# Shaping an antibody against a KilAC domain

The target is a phage antirepressor KilAC domain-containing protein from Pseudomonadota, and the sequence used here may represent just one domain of it.

Target sequence: FVDRYCTASGSMSFRQVAKLLKAKEPDLRLFLLENDIMYRLGGTMTPRHQHIDAGRFEVKTGTSVTSNHAFSQARFTAKGVRWIGGLWAEHISRGQVA

The binder is an antibody Fv, made of a heavy variable domain (VH) and a light one (VL).

Starting design: VH: EVQLQQSGPELVKPGASVKISCKASGYDFYRYKIHWVKQSHGKSLEWVGYTNAFVNDPGYNQKFKSKATLTLDNSSRTAYMELRSLTSEDSAVYYCVRGRWDIEDRKWDYWGQGTTLTVSS VL: DIKMTQSPSSMYASLGERVTITCKASQGISSYLSWFQQKPGKSPKTLIYRASKLADGVPSRFSGSGSGQDYSLTISSLEYEDMGIYYCLQTQQYPLTFGAGTKLELK

The predicted pose of the binder on its target:
Amino acid sequence: FVDRYCTASGSMSFRQVAKLLKAKEPDLRLFLLENDIMYRLGGTMTPRHQHIDAGRFEVKTGTSVTSNHAFSQARFTAKGVRWIGGLWAEHISRGQVA
Amino acid sequence: EVQLQQSGPELVKPGASVKISCKASGYDFYRYKIHWVKQSHGKSLEWVGYTNAFVNDPGYNQKFKSKATLTLDNSSRTAYMELRSLTSEDSAVYYCVRGRWDIEDRKWDYWGQGTTLTVSS
Amino acid sequence: DIKMTQSPSSMYASLGERVTITCKASQGISSYLSWFQQKPGKSPKTLIYRASKLADGVPSRFSGSGSGQDYSLTISSLEYEDMGIYYCLQTQQYPLTFGAGTKLELK
């Protein structure tokens, strides 16, 4: 399931992962922050380097058409989606969030 | 009652490796991190890194990444720090300490008793 | 890395005296600051977390204050048992970093 989905579209955004996991965005965000999977850099959710090195995230860069400013956006790789999905399932099974 | 029981003191030769243990009891091992701290010369404190039983990936202070390996054994609720290629500069007291990464407190609340490492020729 | 500058490095104080120890961070740490006390031959003990929250079992004569880059620990009336070394720790971001310590001795 995850492999087929990620192969067809490449990496996934945070919102796409939240929809895939049927998670409320605030709950998933807190989960990622509290478990040192991601942190905030200037307000932007950024993966910790060890998880980038593990191939769980990649960083998409570009220039905003609207603002003409450079941006950097983290995306979940297929490996990252499988990993987060497993952790999220365990998180729910321990009775922490629905 | 929460306890962190560390392994006993170590006297080792330069170039050797040592593995220090920290056995946790009295709480849900999966809900807290174990941090490791080096205390040199009885005063200087440095953060080495952490282990997280839930995510099962350690984080390191880059200064220690080539020196230390942090692992867990979830079945025995024990955290380990292995120090390699020992020199006299690694002689210190090493602590484990329980902590959270909660937005509201990030409290370190229980410390192990410390493990003294002496590296001598 | 966030550098923590702790002052003074050592001090003498009399029983009953009000004592203040400071830590300055090289950048804002949003009150993610803890204070520890270490008595000779013992493990550190947590006194304060989140800049101003008193840890369980810590006497009310201890208090913490500050924001941004500037933080302080105050002992309102020094007692004999308060001698030891005091450390601050920032927990805003990795790597976590300590102040150099303040040795508090009885005058």

The site is mostly helical. One target helix offers Leu30, Phe31, Leu33, Glu34 and Asn35, followed by Asp36 in a loop. Arg48, Gln50 and His51 form another patch, and a helical stretch supplies Trp83, Leu87, Glu90, His91 and Arg94.

Antibody residues carry a VH or VL label throughout, and unlabelled ones belong to the target. Numbering runs sequentially along each chain and follows no antibody scheme. Every structure here is modelled, and every binding outcome is a prediction rather than a measurement.

## CDR-H3 and the helix around Glu34

The first variant puts arginine in place of VH Trp101, which lies against the target's Glu34 and Asp36 and hydrogen bonds to the latter. The prediction is that it probably binds more tightly than the starting design.

The arginine hydrogen bonds to Asn35, while a backbone hydrogen bond from VH Pro58 to Gln50 disappears. A positive side chain plausibly suits this acidic neighbourhood, although no salt bridge to the arginine appears. The swap is kept.

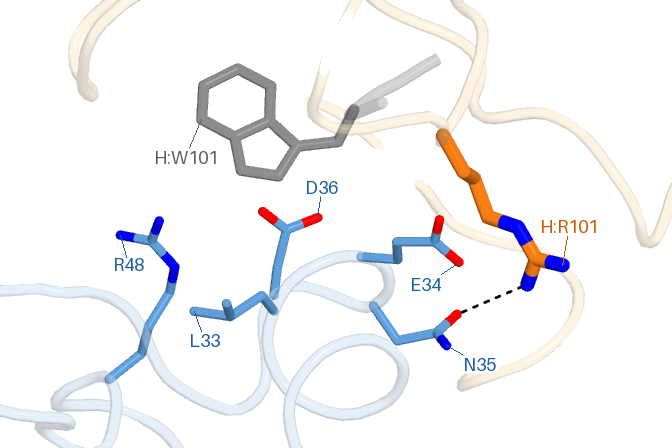
Arginine (orange) replaces VH Trp101 (gray), with target residues in blue, including Glu34, Asn35 and Asp36. Throughout, dashed lines are the polar contacts of just the one model drawn; a bond that most other predictions lack is treated as absent in the text.

Next come alanine in place of VH Arg31, a CDR-H1 residue that grazes Arg94, and asparagine in place of VH Arg101, the partner of Asn35. With these swaps, the modelled complex seems more loosely bound than the best design so far.

The alanine makes no steady contact, and the asparagine only brushes Glu34 and Asn35. Losing the reach and charge of VH Arg101 is a likely cause, though the effects of the two swaps cannot be separated. Both arginines stay.

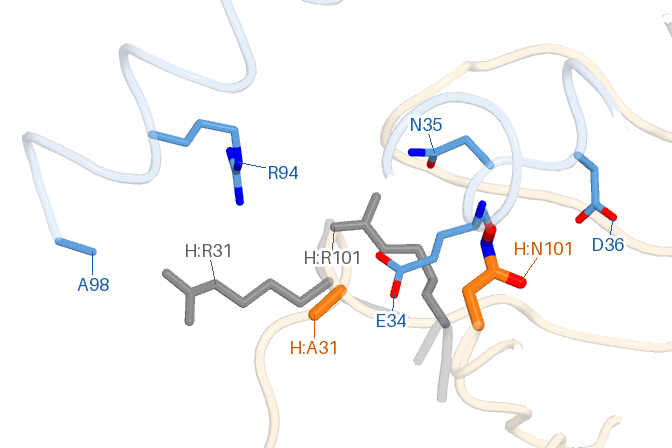
Asparagine at VH 101 and alanine at VH 31, with target Glu34, Asn35, Asp36 and Arg94.

Another variant tries histidine in place of VH Arg101, along with valine in place of VH Ile103, which rests against Leu30, Leu33 and Glu34. Taking the best design so far as the baseline, the pair lowers predicted affinity.

The histidine lacks the hydrogen bond to Asn35 and hardly reaches Glu34, while the valine retains only Leu33. Both replacements are shorter, which may leave the loop less snug against the helix. Neither is kept.

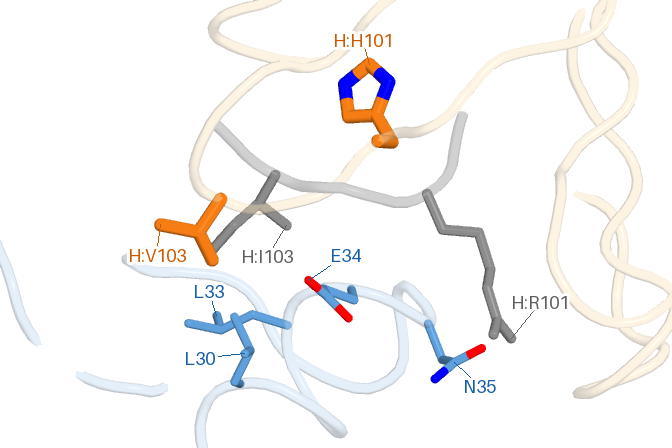
Valine at VH 103 and histidine at VH 101, beside target Leu30, Leu33, Glu34 and Asn35.

## CDR-H2 and the surface around Trp83

In CDR-H2, leucine goes in place of VH Phe54 and isoleucine in place of VH Val55. The phenylalanine sits among Phe31, Asn35, Leu87, Glu90, His91 and Arg94, and the valine touches Asn35 and Trp83. This variant is computed to be probably looser than the best design so far.

The isoleucine adds a contact with Leu87, but the leucine holds on to just Phe31 and Glu90. A broad aromatic ring seems to cover this surface better than a branched chain, though neither swap is tested alone. Both are dropped.

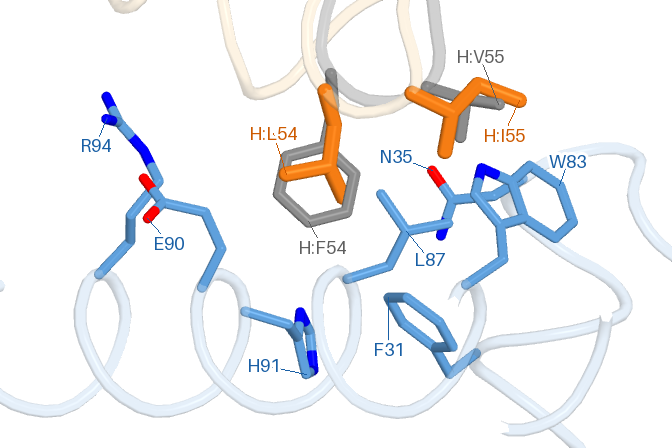
Leucine at VH 54 and isoleucine at VH 55, among target residues including Phe31, Trp83, Leu87 and Glu90.

The next variant has threonine in place of VH Val55, beside Asn35 and Trp83, and serine in place of VH Asp57, which leans on His51 and forms a salt bridge with Arg56. With these swaps, the predicted complex seems more tightly bound.

The threonine keeps the valine's contacts and adds Leu87. The serine gives up the salt bridge and only skims His51, Arg56 and Trp83. Isoleucine also reaches Leu87 in the previous variant, so that contact is an incomplete explanation. Perhaps a small neutral residue at VH 57 costs less to shield from water than an acid does. Both swaps are carried forward.

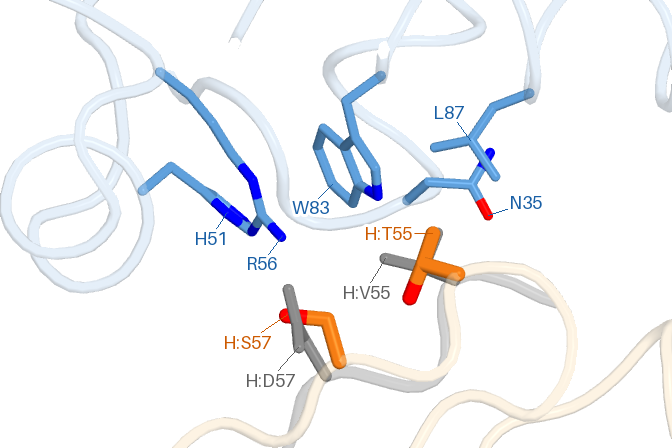
Threonine at VH 55 and serine at VH 57, with target Asn35, His51, Arg56, Trp83 and Leu87.

Now glutamine goes in place of VH Asn52, which hydrogen bonds to Asn35, and tyrosine in place of the lightly engaged VH Ser57. Relative to the best design so far, this lowers predicted affinity sharply.

The glutamine bonds to the backbone of Asn35. The tyrosine presses against Gln50, His51 and Arg56 and bonds to the backbone of Gln50, while VH Tyr50 trades its hydrogen bond to Gln50 for one to Asp36. New contacts do not guarantee a better fit: the larger side chains may be distorting the existing polar network. The pair is discarded.

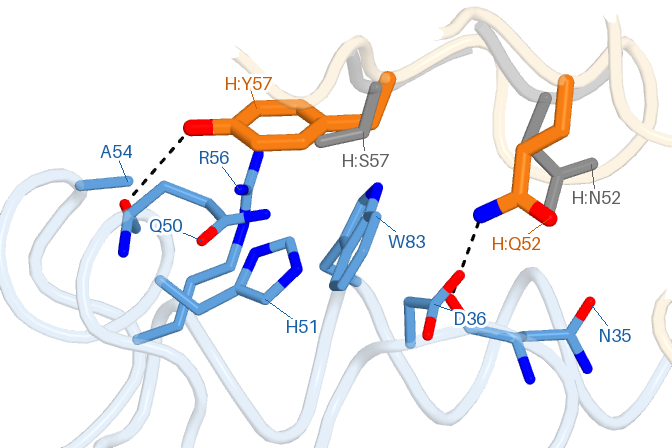
Tyrosine at VH 57 and glutamine at VH 52, with target residues including Asn35, Gln50, His51 and Arg56.

## The flanks of CDR-H3

This variant places lysine at VH Gly99 and leucine at VH Lys107. Neither original residue has a steady contact with the target. The prediction comes out probably tighter than the best design so far.

The new side chains make no steady contact either, but VH Lys33 gains a hydrogen bond to the backbone of Glu34, and VH Arg101 settles against that same glutamate. The effect looks indirect, perhaps through a change in loop shape. Both swaps are kept.

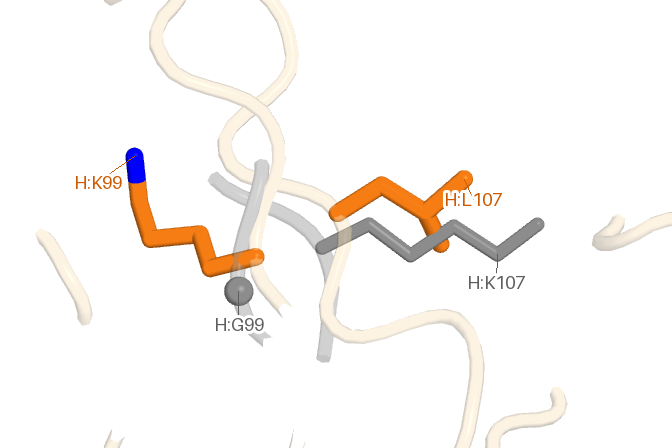
Lysine at VH 99 and leucine at VH 107, with no target residue near enough to be drawn.

## VH contacts along Glu34, Asn35 and Asp36

Next are lysine in place of VH Tyr50 and histidine in place of VH Phe54. The tyrosine lies against Asp36 and hydrogen bonds to Gln50, and the phenylalanine meets Phe31, Asn35, Leu87, Glu90 and His91. With this pair, the modelled complex seems far more loosely bound.

No reliable binding arrangement emerges, so there are no new contacts to read. Making both aromatic positions more polar may remove much of the interface's support. Neither swap is kept.

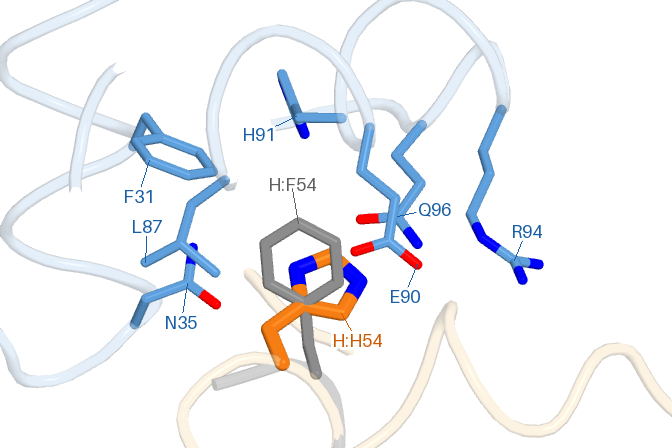
Histidine at VH 54, with target residues including Phe31, Asn35, Leu87, Glu90 and His91.

Back in CDR-H3, asparagine goes in place of VH Asp102, which just grazes Glu34, and threonine in place of VH Ile103, which covers Leu30, Leu33 and Glu34. Against the best design so far, the pair lowers expected affinity.

The asparagine brushes Glu34 and Ala98, the threonine loses both leucines, and VH Arg101 no longer rests on Glu34. Any benefit from removing an acid near Glu34 is apparently outweighed, plausibly by the lost hydrophobic contact. The original residues stay.

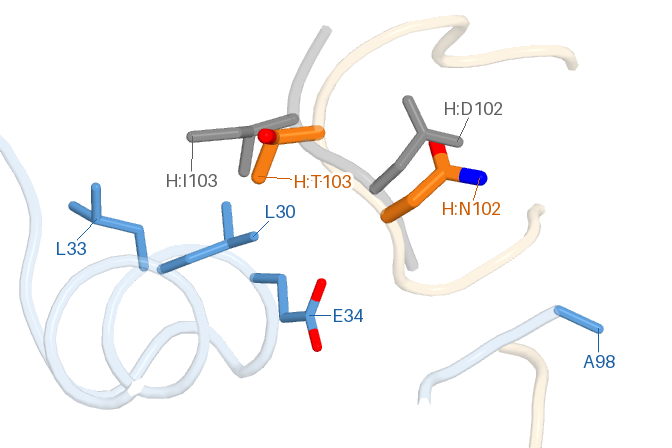
Threonine at VH 103 and asparagine at VH 102, with target Leu30, Leu33, Glu34 and Ala98.

Lysine in place of VH Tyr50 now comes alone, changing the residue that spans Asp36 and Gln50. It is predicted to be probably much looser than the best design so far.

Again the antibody cannot be placed with confidence, so this swap is enough to do the damage even with VH Phe54 intact. A positive charge near Asp36 might look attractive, but a flexible lysine presumably cannot replace the ring and its well-placed hydroxyl. The tyrosine stays.

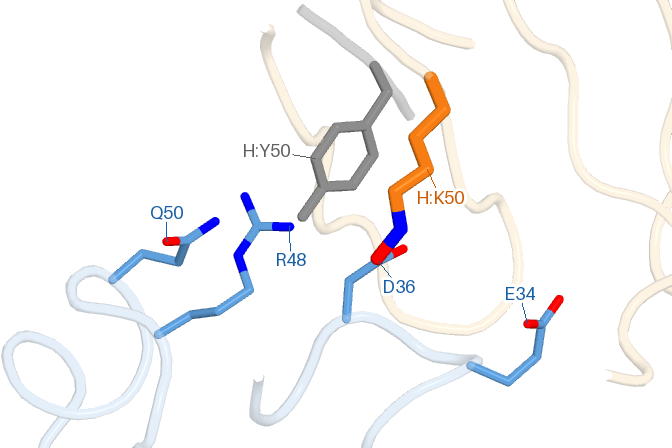
Lysine at VH 50, with target Glu34, Asp36, Arg48 and Gln50.

## The VL loops and the edge of CDR-H2

In CDR-L3, tyrosine goes in place of VL Leu96, which has no steady target contact. With this swap, the modelled complex seems about as tightly bound as before.

The tyrosine does not engage the target either, which fits the lack of change. The best design so far keeps its leucine.

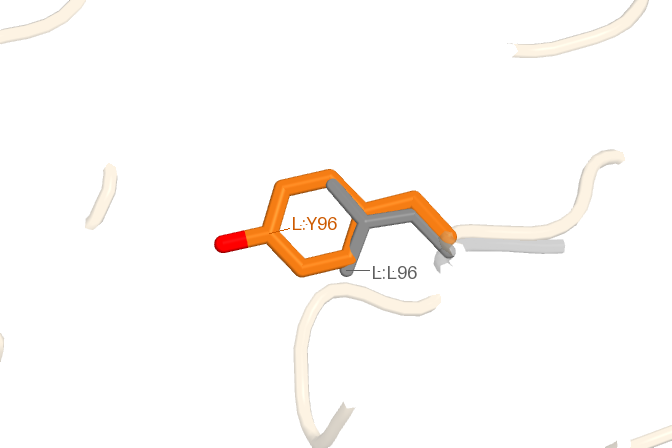
Tyrosine at VL 96, with no target residue close enough to show.

The next pair is alanine in place of VH Pro58, which lightly touches Gln50, and asparagine in place of VL Lys53, a CDR-L2 residue with no lasting target contact. Predicted affinity stays about level with the best design so far.

The alanine still only skims Gln50, and the asparagine finds no partner on the target, so the interface appears little altered. This variant is not carried forward.

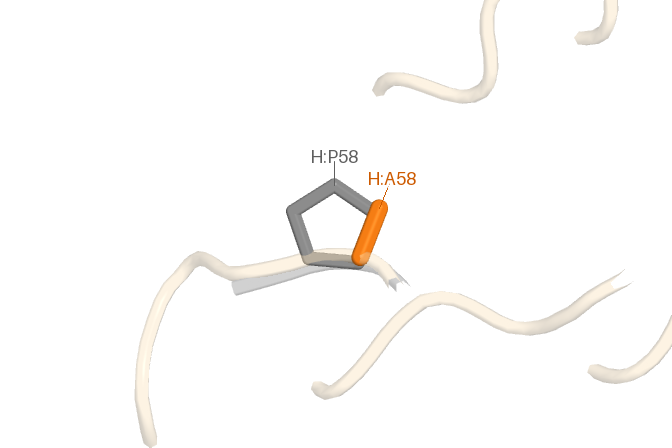
Alanine in place of VH Pro58, with no target residue drawn.

Another variant combines alanine in place of VH Pro58, at the fringe of Gln50, with tyrosine in place of the noncontacting VL Leu96. The computed result is probably tighter than the best design so far.

The backbone of VH Ala58 now hydrogen bonds to Gln50. VH Lys33 also comes to rest against Asn35, and VH Asn52 gains a bond to that residue's backbone. Neither swap helps in its earlier setting, so they may act together, subtly changing how the antibody sits. Both are kept.

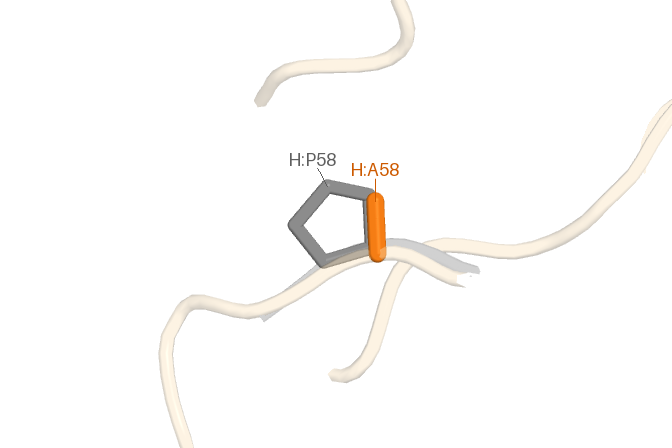
Alanine at VH 58 in the combined variant, with no target residue drawn.

## Contacts with Arg94 and Asp36

Here proline goes in place of VH Asp28, which forms a salt bridge with Arg94, and aspartate in place of VH Phe54, the ring among Phe31, Asn35, Leu87, Glu90 and His91. With these swaps, the predicted complex seems much more loosely bound.

The modelling yields no trustworthy pose. The pair removes the acid facing Arg94 and would put a new one on a partly hydrophobic surface beside Glu90, and either change could be costly. Both are rejected.

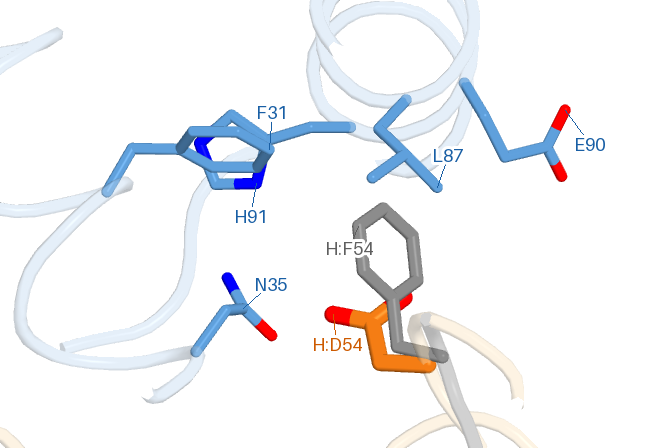
Aspartate at VH 54, laid onto the earlier design's pose, with target Phe31, Asn35, Leu87, Glu90 and His91.

Serine then goes in place of VH Arg101, which lies along Glu34, and phenylalanine in place of VL Tyr94, which touches Asp36 and Arg48 and hydrogen bonds to Asp36. Compared with the best design so far, this lowers computed affinity.

The serine scarcely reaches Glu34, the phenylalanine keeps only Arg48, and VH Lys33 loses its contact with Asn35. Both the missing hydroxyl and the loss of a long positive side chain may loosen the hold on this acidic stretch. Neither swap is kept.

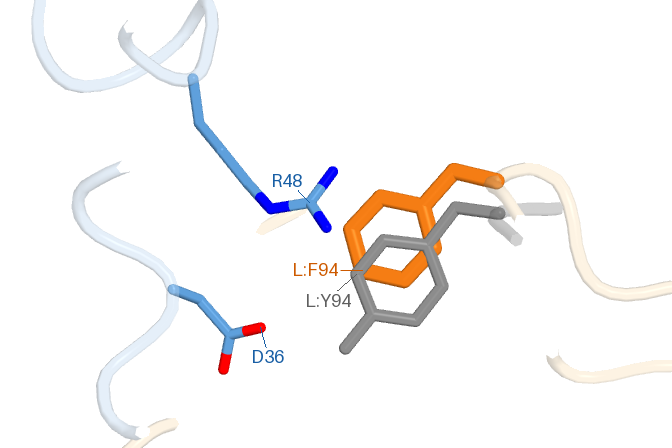
Phenylalanine at VL 94, beside target Asp36 and Arg48.

## The whole interface

The best design overall carries VH Thr55, Ser57, Ala58, Lys99, Arg101 and Leu107, together with VL Tyr96. It is predicted to bind far better than the starting design.

Final design: VH: EVQLQQSGPELVKPGASVKISCKASGYDFYRYKIHWVKQSHGKSLEWVGYTNAFTNSAGYNQKFKSKATLTLDNSSRTAYMELRSLTSEDSAVYYCVRKRRDIEDRLWDYWGQGTTLTVSS VL: DIKMTQSPSSMYASLGERVTITCKASQGISSYLSWFQQKPGKSPKTLIYRASKLADGVPSRFSGSGSGQDYSLTISSLEYEDMGIYYCLQTQQYPYTFGAGTKLELK

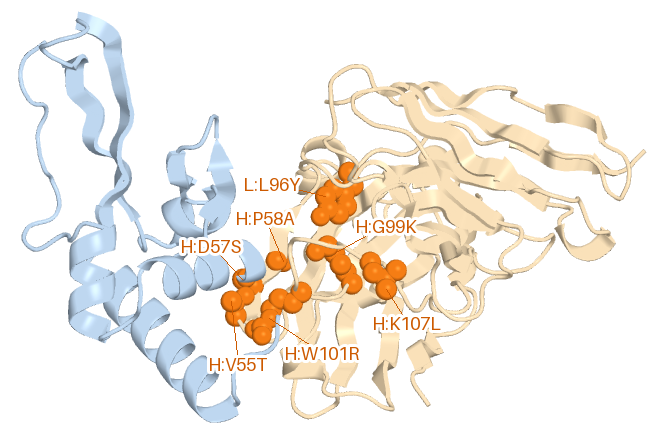
The final complex, with the target in pale blue, the antibody in pale orange and the changed side chains as orange spheres.

The predictions favor a binder that surrounds the target's Glu34, Asn35 and Asp36 with positive and hydrogen-bonding groups. VH Lys33 forms a salt bridge with Asp36, VH Asn52 bonds to Asn35, and a long basic side chain at VH 101 lies along Glu34. Tyrosines at VH 50 and VL 94 flank Asp36 and extend to Gln50 and Arg48, respectively.

Around this polar centre, they favor phenylalanine at VH 54 for the Phe31 and Leu87 surface, isoleucine at VH 103 for Leu30 and Leu33, and an acid at VH 28 facing Arg94. Compact residues suit VH 55, 57 and 58, and positions with no target contact may help in combination.

The clearest thing to avoid is lysine at VH 50. With less certainty, since these swaps come in pairs, the predictions also discourage smaller or more polar residues at VH 54 and VH 103, shorter ones at VH 101, added bulk at VH 52 and VH 57, and removing the hydroxyl of VL Tyr94.